# Editing a minibinder against an ASCH domain-containing protein

The target was an ASCH domain-containing protein from Actinomycetes, possibly just one domain of it.

Target sequence: MLFEPRLRAGIHDGTISVAYRRWKRPQVKVGGRYRVGSDRIRSMTEFDFIEVDAVDEIGARDIDDADALLAGYPSAEAARSDVGANGDDQLYRLAFRKIDMADPRAELASSAALSVEDLAEIDARLDRMDRSAKPGPWTREVLREIAERPEVRAKDLESCSRWPDLATFKVHVRKLKNLGLTLSLPVGYRLSPRGVEYLVRSSR

Starting binder: MTALERVLYSDEMEELSNEVGKELSDKLGGDEEDVKFLFFDTMEDFLEAKGYTDLKQTIYSNKDEVIKEILSQ

Here is the predicted structure of the unmutated complex.
């Protein structure tokens, strides 16, 4: 679920347990588990997860001060103002709790225990990305450069020049991160333990 | 909160990111939540690069370009 940065500390410590949404239809389910926002600069272990306990349709007038405090607002009026809703507007009210869930992506990235099947799957995924790539094969070149030049700004990596711009390069590195092979740092990148093990064992 | 943050953390962006996550997860072979945040992070970079900071409509005008780059083979 998308939560603005100011709410994340309260979600992390459990003091925020309510949210309001002006969705056209429900985007979450009772019992559903969701990652709390995106943080491009994070450790592998810093994803928070929530479980949704209730999804209710309410009028904006039904927000009270006690409920608004649980949503990270000082008052019901502040909550209505922020969501841009008046007493006639329909809202979704979500009740949720922070859960102690291991982040599956962080666990994947931190594991250097690659089976032969894991190596073959990584190879197949990277080969698919390389076969149709406009700049030609790139995945292993990028992984090797990150290994050799950790914590170098993305724009200063030689691989960046293979794409039209920095934003385009970054989306392709995120595909490698989603395989658990790279980590995003405050400055540049590093290989994950999984990414290091892949390169050590790969013939490609 | 910046104008870009108002666009990215809007209810419209959340609905769009969820929709893209569902539609592309089958194509990419990944988890819907991972694809959702791949789209969100890519949209943020594209909007930053283009200097779009003020209008929620910018997420819709950039949707197809972001998806095309994510699906780039």
């Amino acid at each position: 679920m998308l939560f603005e940065p100011r709410l994340r500390a309260g979600i992390h410590d459990g003091t925020i347990s309510v949210a309001y949404r002006r969705w056209k239809r429900p985007q979450v389910k009772v019992g559903g588990r969701y990652r709390v926002g995106s943080d491009r600069i994070r450790s592998m272990t810093e994803f928070d997860f929530i479980e949704v306990d209730a999804v209710d349709e309410i009028g904006a007038r039904d927000i009270d001060d006690a409920d608004a405090l649980l949503a990270g607002y000082p008052s019901a009026e502040a909550a209505r103002s922020d969501v841009g809703a008046n007493g006639d507007d329909q809202l979704y009210r979500l009740a949720f709790r922070k859960i102690d869930m291991a982040d599956p992506r962080a666990e994947l990235a931190s594991s250097a225990a690659l089976s032969v099947e894991d190596l073959a799957e990584i190879d197949a995924r990277l080969d698919r990305m390389d076969r149709s790539a406009k700049p030609g094969p790139w995945t292993r070149e990028v992984l090797r450069e990150i290994a050799e030049r950790p914590e170098v700004r993305a724009k200063d990596l030689e691989s960046c020049s293979r794409w039209p711009d920095l934003a385009t390069f970054k989306v392709h590195v995120r595909k490698l991160k989603n395989l658990g092979l790279t980590l995003s740092l405050p400055v540049g990148y590093r290989l994950s333990p999984r990414g290091v093990e892949y390169l050590v064992r790969s013939s490609r | 909160m910046t104008a870009l943050e108002r666009v990215l953390y809007s209810d419209e962006m959340e609905e769009l990111s969820n929709e893209v996550g569902k539609e592309l997860s089958d194509k990419l072979g990944g988890d819907e939540e991972d694809v959702k945040f791949l789209f969100f992070d890519t949209m943020e970079d594209f909007l930053e690069a283009k200097g779009y900071t003020d209008l929620k409509q910018t997420i819709y005008s950039n949707k197809d370009e972001v998806i095309k780059e994510i699906l780039s083979q």

All structures and changes in binding were computed predictions, and none was checked by measurement.

## 1. E5K/D34N

The E5K/D34N change was predicted to hurt binding badly. Binder Glu5, in helix 1, had only grazed target Pro5, while Asp34, in helix 3, had rested against target Arg105. The variant could not be placed reliably on the target. Both edits made the binder less negative, which may have suited this arginine-rich site poorly. The starting design remained the current lead.

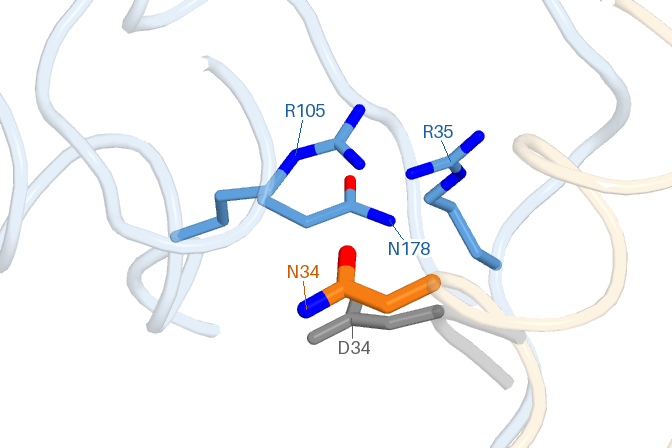
D34N is overlaid on the earlier pose near target Arg35, Arg105 and Asn178, with the old side chain gray, the new one orange and target residues blue. Dashes in these pictures mark polar contacts in a single prediction; the discussion ignores those that don't recur across predictions.

## 2. E5Q/E33Q/D34A/D41N

What E5Q/E33Q/D34A/D41N did, basically, was sharply reduce predicted binding. Binder Glu33 had hydrogen-bonded to the backbone of target Arg35, and binder Asp34 and Asp41 had lain against target Arg105 and Arg174. With these acids and binder Glu5 neutralized, no dependable binding mode emerged. The combined loss of charge was a plausible cause, and the edits were dropped.

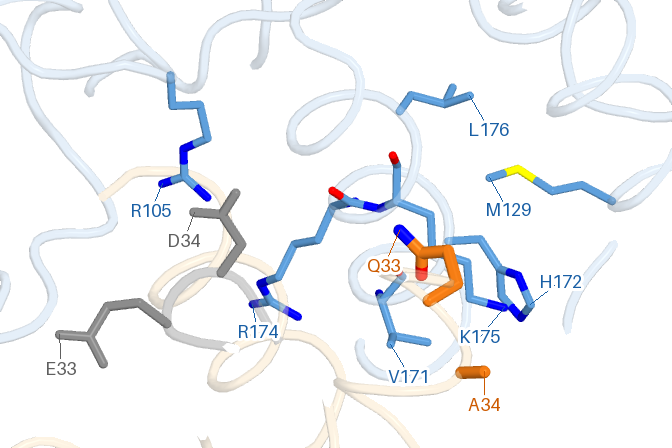
E33Q and D34A are overlaid on the earlier pose, with target residues including Arg105, Arg174 and Lys175.

## 3. D45E/I70L

The D45E/I70L variant showed essentially unchanged predicted binding. The longer binder Glu45 kept the salt bridge to target Arg174 and added one to target Arg40. Binder position 70, in helix 4, bonded to target Lys175 through its backbone, which leucine did too. Contacts lost at binder Glu69 and Ser72 may have offset the gains, and the current lead stayed.

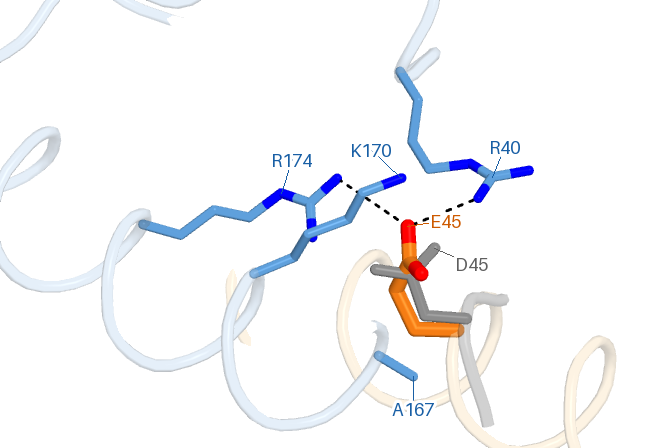
D45E is shown with target Arg40, Ala167, Lys170 and Arg174.

## 4. M13F/E14Q/L38Y/F46Y

The M13F/E14Q/L38Y/F46Y change hurt modelled binding severely and was discarded. Binder Glu14, in helix 2, had formed a salt bridge with target Arg21, which glutamine could not replace. The other edits enlarged side chains facing target Leu2, Arg174 and Ala167. Without a trustworthy structure, lost charge could not be separated from possible crowding.

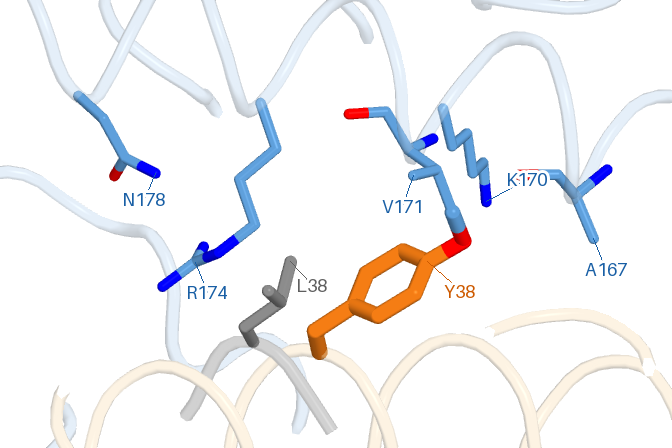
L38Y is shown with target residues including Val171, Arg174 and Asn178.

## 5. D11P/E44Q

What D11P/E44Q did was reduce predicted binding, so neither edit was kept. Binder Asp11, in helix 2, had touched target Arg21, Arg22 and Trp23 and hydrogen-bonded to the Arg22 backbone. Proline, lacking a polar side chain, merely leaned on Arg22. Binder Gln44 gained a hydrogen bond to target Asp39, apparently too little to compensate.

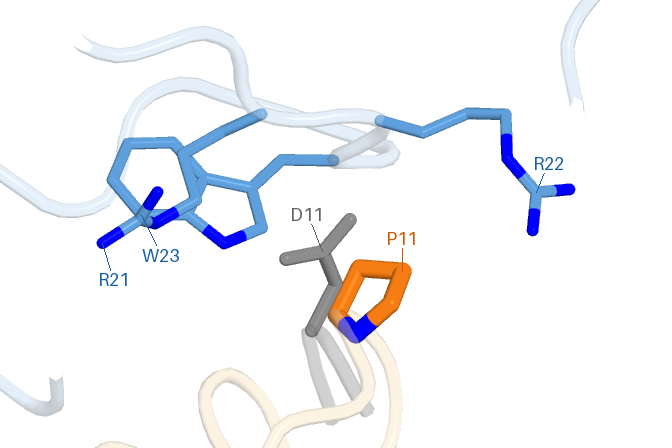
D11P is shown with target Arg21, Arg22 and Trp23.

## 6. F37Y/T42D

The F37Y/T42D variant showed much poorer computed binding and was set aside. In helix 3, binder Phe37 had nestled among target Leu2, Arg35, Gly37 and Ser38, and binder Thr42 had touched target Val171. No convincing complex was found afterward. Burying a hydroxyl or putting a charge beside valine could each have been costly, since polar groups need partners once water is excluded.

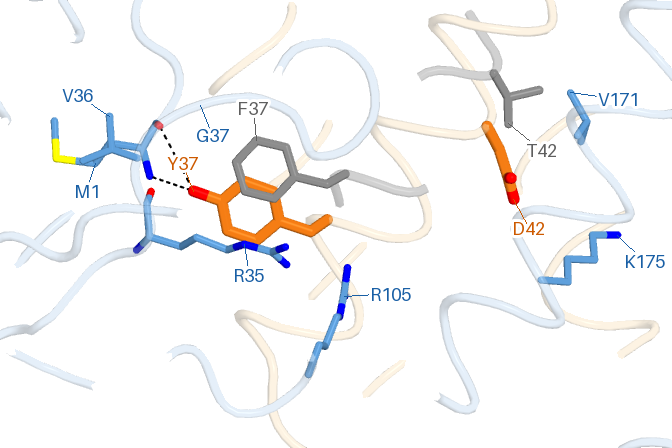
F37Y and T42D are shown with target residues including Arg35, Gly37 and Val171.

## 7. E33Q/L38F

The E33Q/L38F change was predicted to help binding. Binder Gln33 kept the hydrogen bond to the backbone of target Arg35, added one to that of target Arg33 and touched target Tyr34. An amide can both donate and accept hydrogen bonds, which probably suited this strand. Binder Phe38 reached target Lys175 as well as Arg174, which leucine had already met, perhaps because a ring covered more of their aliphatic stems. Neither edit was tested alone, and both entered the current lead.

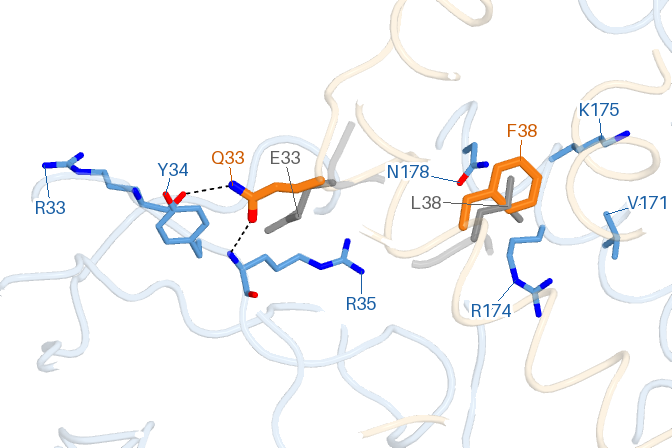
E33Q and L38F are shown with target residues including Arg33, Tyr34, Arg35, Arg174 and Lys175.

## 8. E14M/E44Y

What E14M/E44Y did, basically, was cut predicted binding steeply. Binder Glu14 and Glu44 had made salt bridges with target Arg21 and Arg40, and Glu14 had also hydrogen-bonded to the backbone of target Leu2. Neither replacement carried a charge, which may explain why no reliable complex appeared. The current lead was retained.

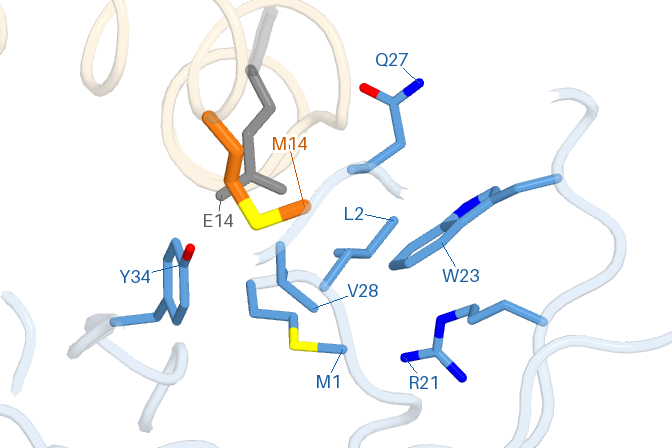
E14M is shown with target residues including Leu2, Arg21 and Trp23.

## 9. D11S/G30L/L55S/T58S

The D11S/G30L/L55S/T58S variant showed better predicted binding. Binder Ser11 touched less of the target than aspartate had, but preserved the hydrogen bond to the backbone of target Arg22. In a binder loop, Leu30 reached target Asn178, where glycine had made no lasting contact. Binder positions 55 and 58 stayed off the interface. The leucine contact may have contributed, though no edit was isolated, and all four were carried forward.

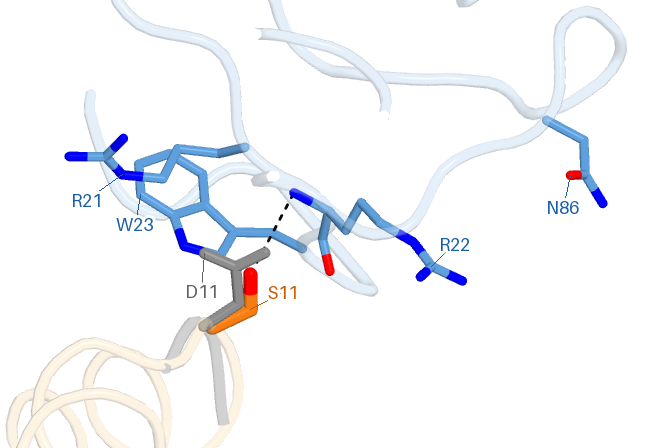
D11S is shown with target Arg21, Arg22, Trp23 and Asn86.

## 10. E15F/F38M/E69K/Q73N

The E15F/F38M/E69K/Q73N change hurt computed binding and was not adopted. Binder Phe15 lost glutamate's hydrogen bond to the backbone of target Lys24. Binder Met38 touched only target Arg174, whereas the ring had also covered Val171 and Lys175 in the current lead. Binder Lys69 gained a salt bridge to target Asp165, and Asn73 a backbone bond to target Lys134, but the losses seemingly weighed more.

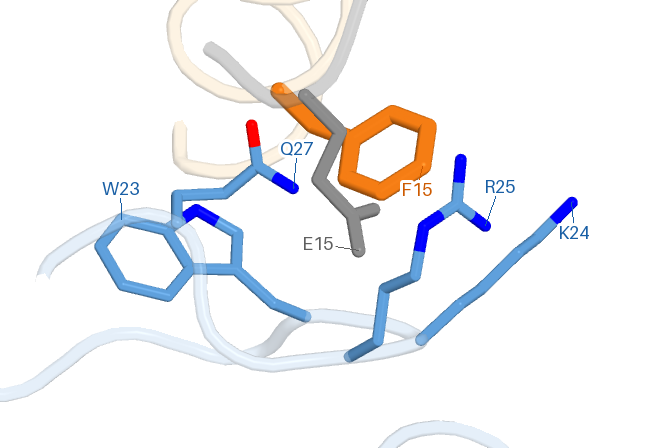
E15F is shown with target Trp23, Lys24, Arg25 and Gln27.

## 11. E15P/E69D

What E15P/E69D did was greatly reduce modelled binding. Binder Pro15 lost target Trp23 and Lys24, and neighboring Ser11 and Glu14 lost polar links to target Arg22 and Arg21, suggesting that proline disturbed helix 2. The shorter binder Asp69 no longer reached target Thr168 or Val171. Both edits were dropped.

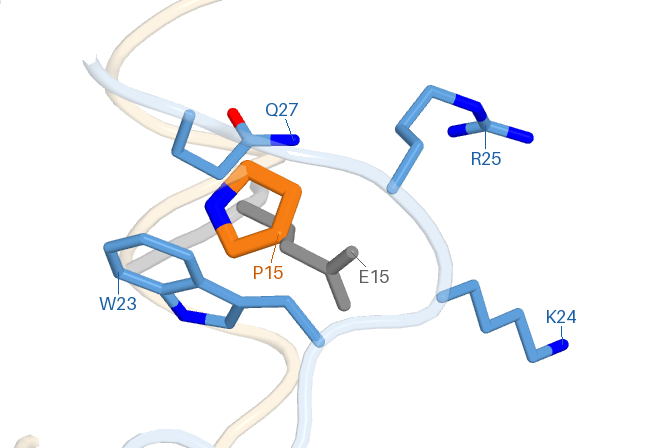
E15P is shown with target Trp23, Lys24, Arg25 and Gln27.

## 12. E15Y/K36Q

The E15Y/K36Q variant showed about the same predicted binding. Binder Tyr15 stayed against target Trp23 and Gln27 and hydrogen-bonded to target Arg25 instead of Lys24, possibly an even trade. Binder Gln36 only brushed target Leu2, on which lysine had rested. The current lead stood.

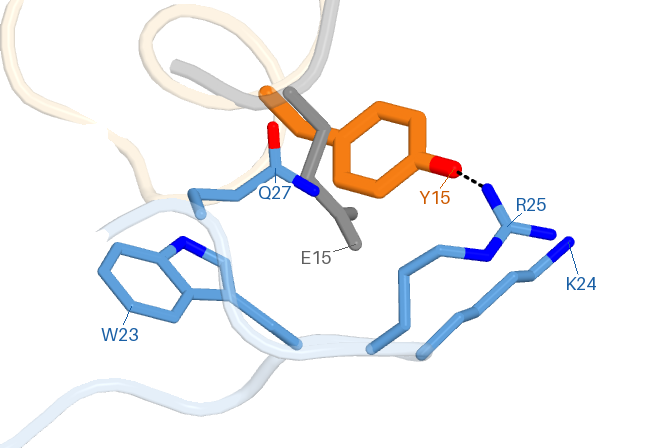
E15Y is shown with target Trp23, Lys24, Arg25 and Gln27.

## 13. M1R/Q33E/F38L/E69D

The M1R/Q33E/F38L/E69D change was predicted to hurt binding heavily and was rejected. Reverting binder positions 33 and 38 removed the hydrogen bonds to the target strand and the ring's contacts with target Val171 and Lys175. Binder Asp69 scarcely reached target Thr168. New salt bridges from binder Arg1 to target Glu4 and Asp82 did not rescue the variant. This fitted a role for Gln33 and Phe38, although E69D may have shared the blame.

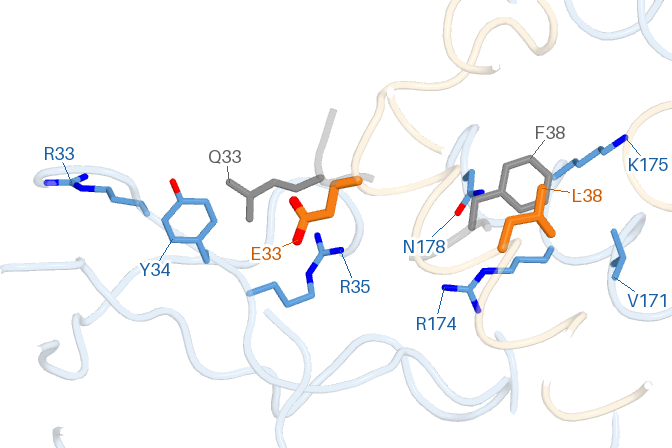
Q33E and F38L are shown with target residues including Arg33, Arg35, Val171 and Lys175.

## 14. F46H/I70Y

What F46H/I70Y did, basically, was reduce predicted binding drastically. Binder Phe46 had touched target Ala167, and the backbone of binder Ile70 had bonded to target Lys175. Neither replacement held a stable contact, and the binder shifted on the target. The polar histidine or bulky tyrosine may have altered how helices 3 and 4 sat. Neither was kept.

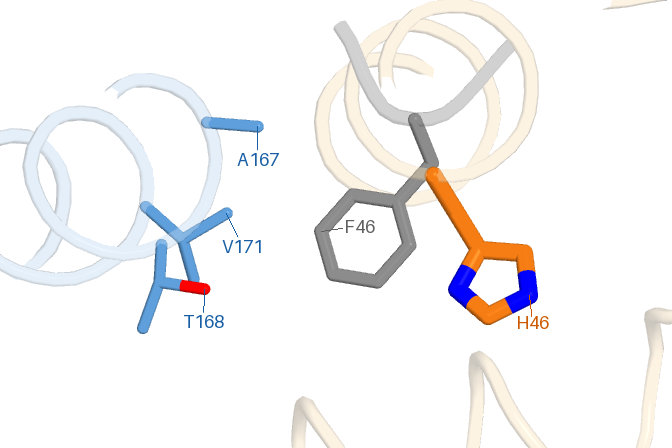
F46H is shown with target Ala167, Thr168 and Val171.

## 15. L8F/S11N/F40Y/Q73M

The L8F/S11N/F40Y/Q73M variant showed poorer modelled binding and was passed over. The edited positions largely kept their contacts, including binder Tyr40 with target Leu2 and Ser38, so these did not explain the result. Unedited binder Tyr9 lost its contact with target Leu2 and its hydrogen bond to target Arg8, hinting at an indirect effect.

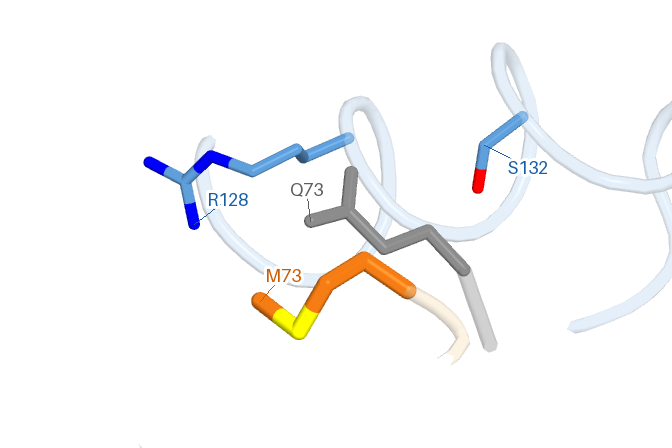
Q73M is shown with target Arg128 and Ser132.

## 16. E15Q/E44D

The E15Q/E44D change was roughly neutral for predicted binding. Binder Gln15 preserved the hydrogen bond to the backbone of target Lys24, suggesting that charge was dispensable there. Binder Asp44, though shorter, still formed the salt bridge with target Arg40. The current lead was unchanged.

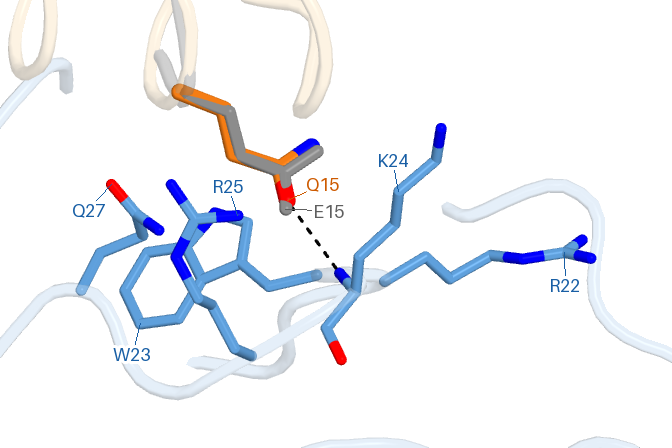
E15Q is shown with target residues including Trp23, Lys24 and Gln27.

## The final design and what the target wanted

The best design was variant 9, which carried D11S/G30L/E33Q/L38F/L55S/T58S and was predicted to bind far better than the start.

Final sequence: MTALERVLYSSEMEELSNEVGKELSDKLGLDEQDVKFFFFDTMEDFLEAKGYTDSKQSIYSNKDEVIKEILSQ

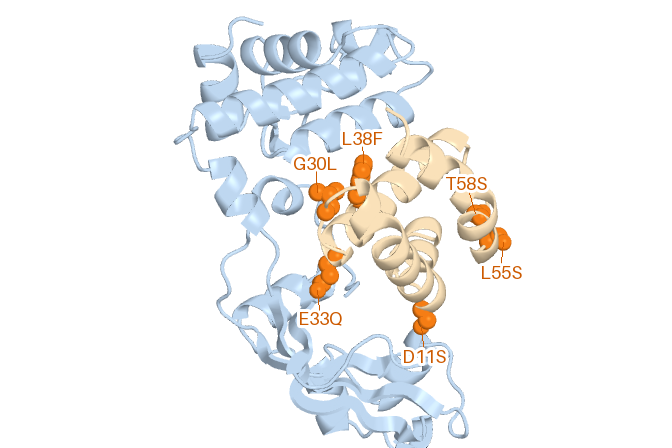
The final complex is shown with the target pale blue, the binder pale orange and side chains that differ from the start as orange spheres.

The predictions favored acids facing the target's basic residues: binder Glu14 at target Arg21, Asp34 at Arg35 and Arg105, and either acid at binder positions 44 and 45, opposite target Arg40 and Arg174. They also favored polar side chains bonding to the target backbone, namely binder Ser11, Gln33 and glutamate or glutamine at position 15, where tyrosine was also tolerated. The preferred packing came from binder Phe37 and Phe40 around target Leu2, and from binder Leu30, Phe38, Thr42, Phe46 and Glu69 along the target helix from Ala167 to Asn178.

The predictions disfavored variants that neutralized binder Glu14 or Asp34, put proline at position 11 or 15, shortened Glu69 or made the interface phenylalanines more polar. Because every variant combined edits, these were patterns across designs rather than isolated effects of single residues.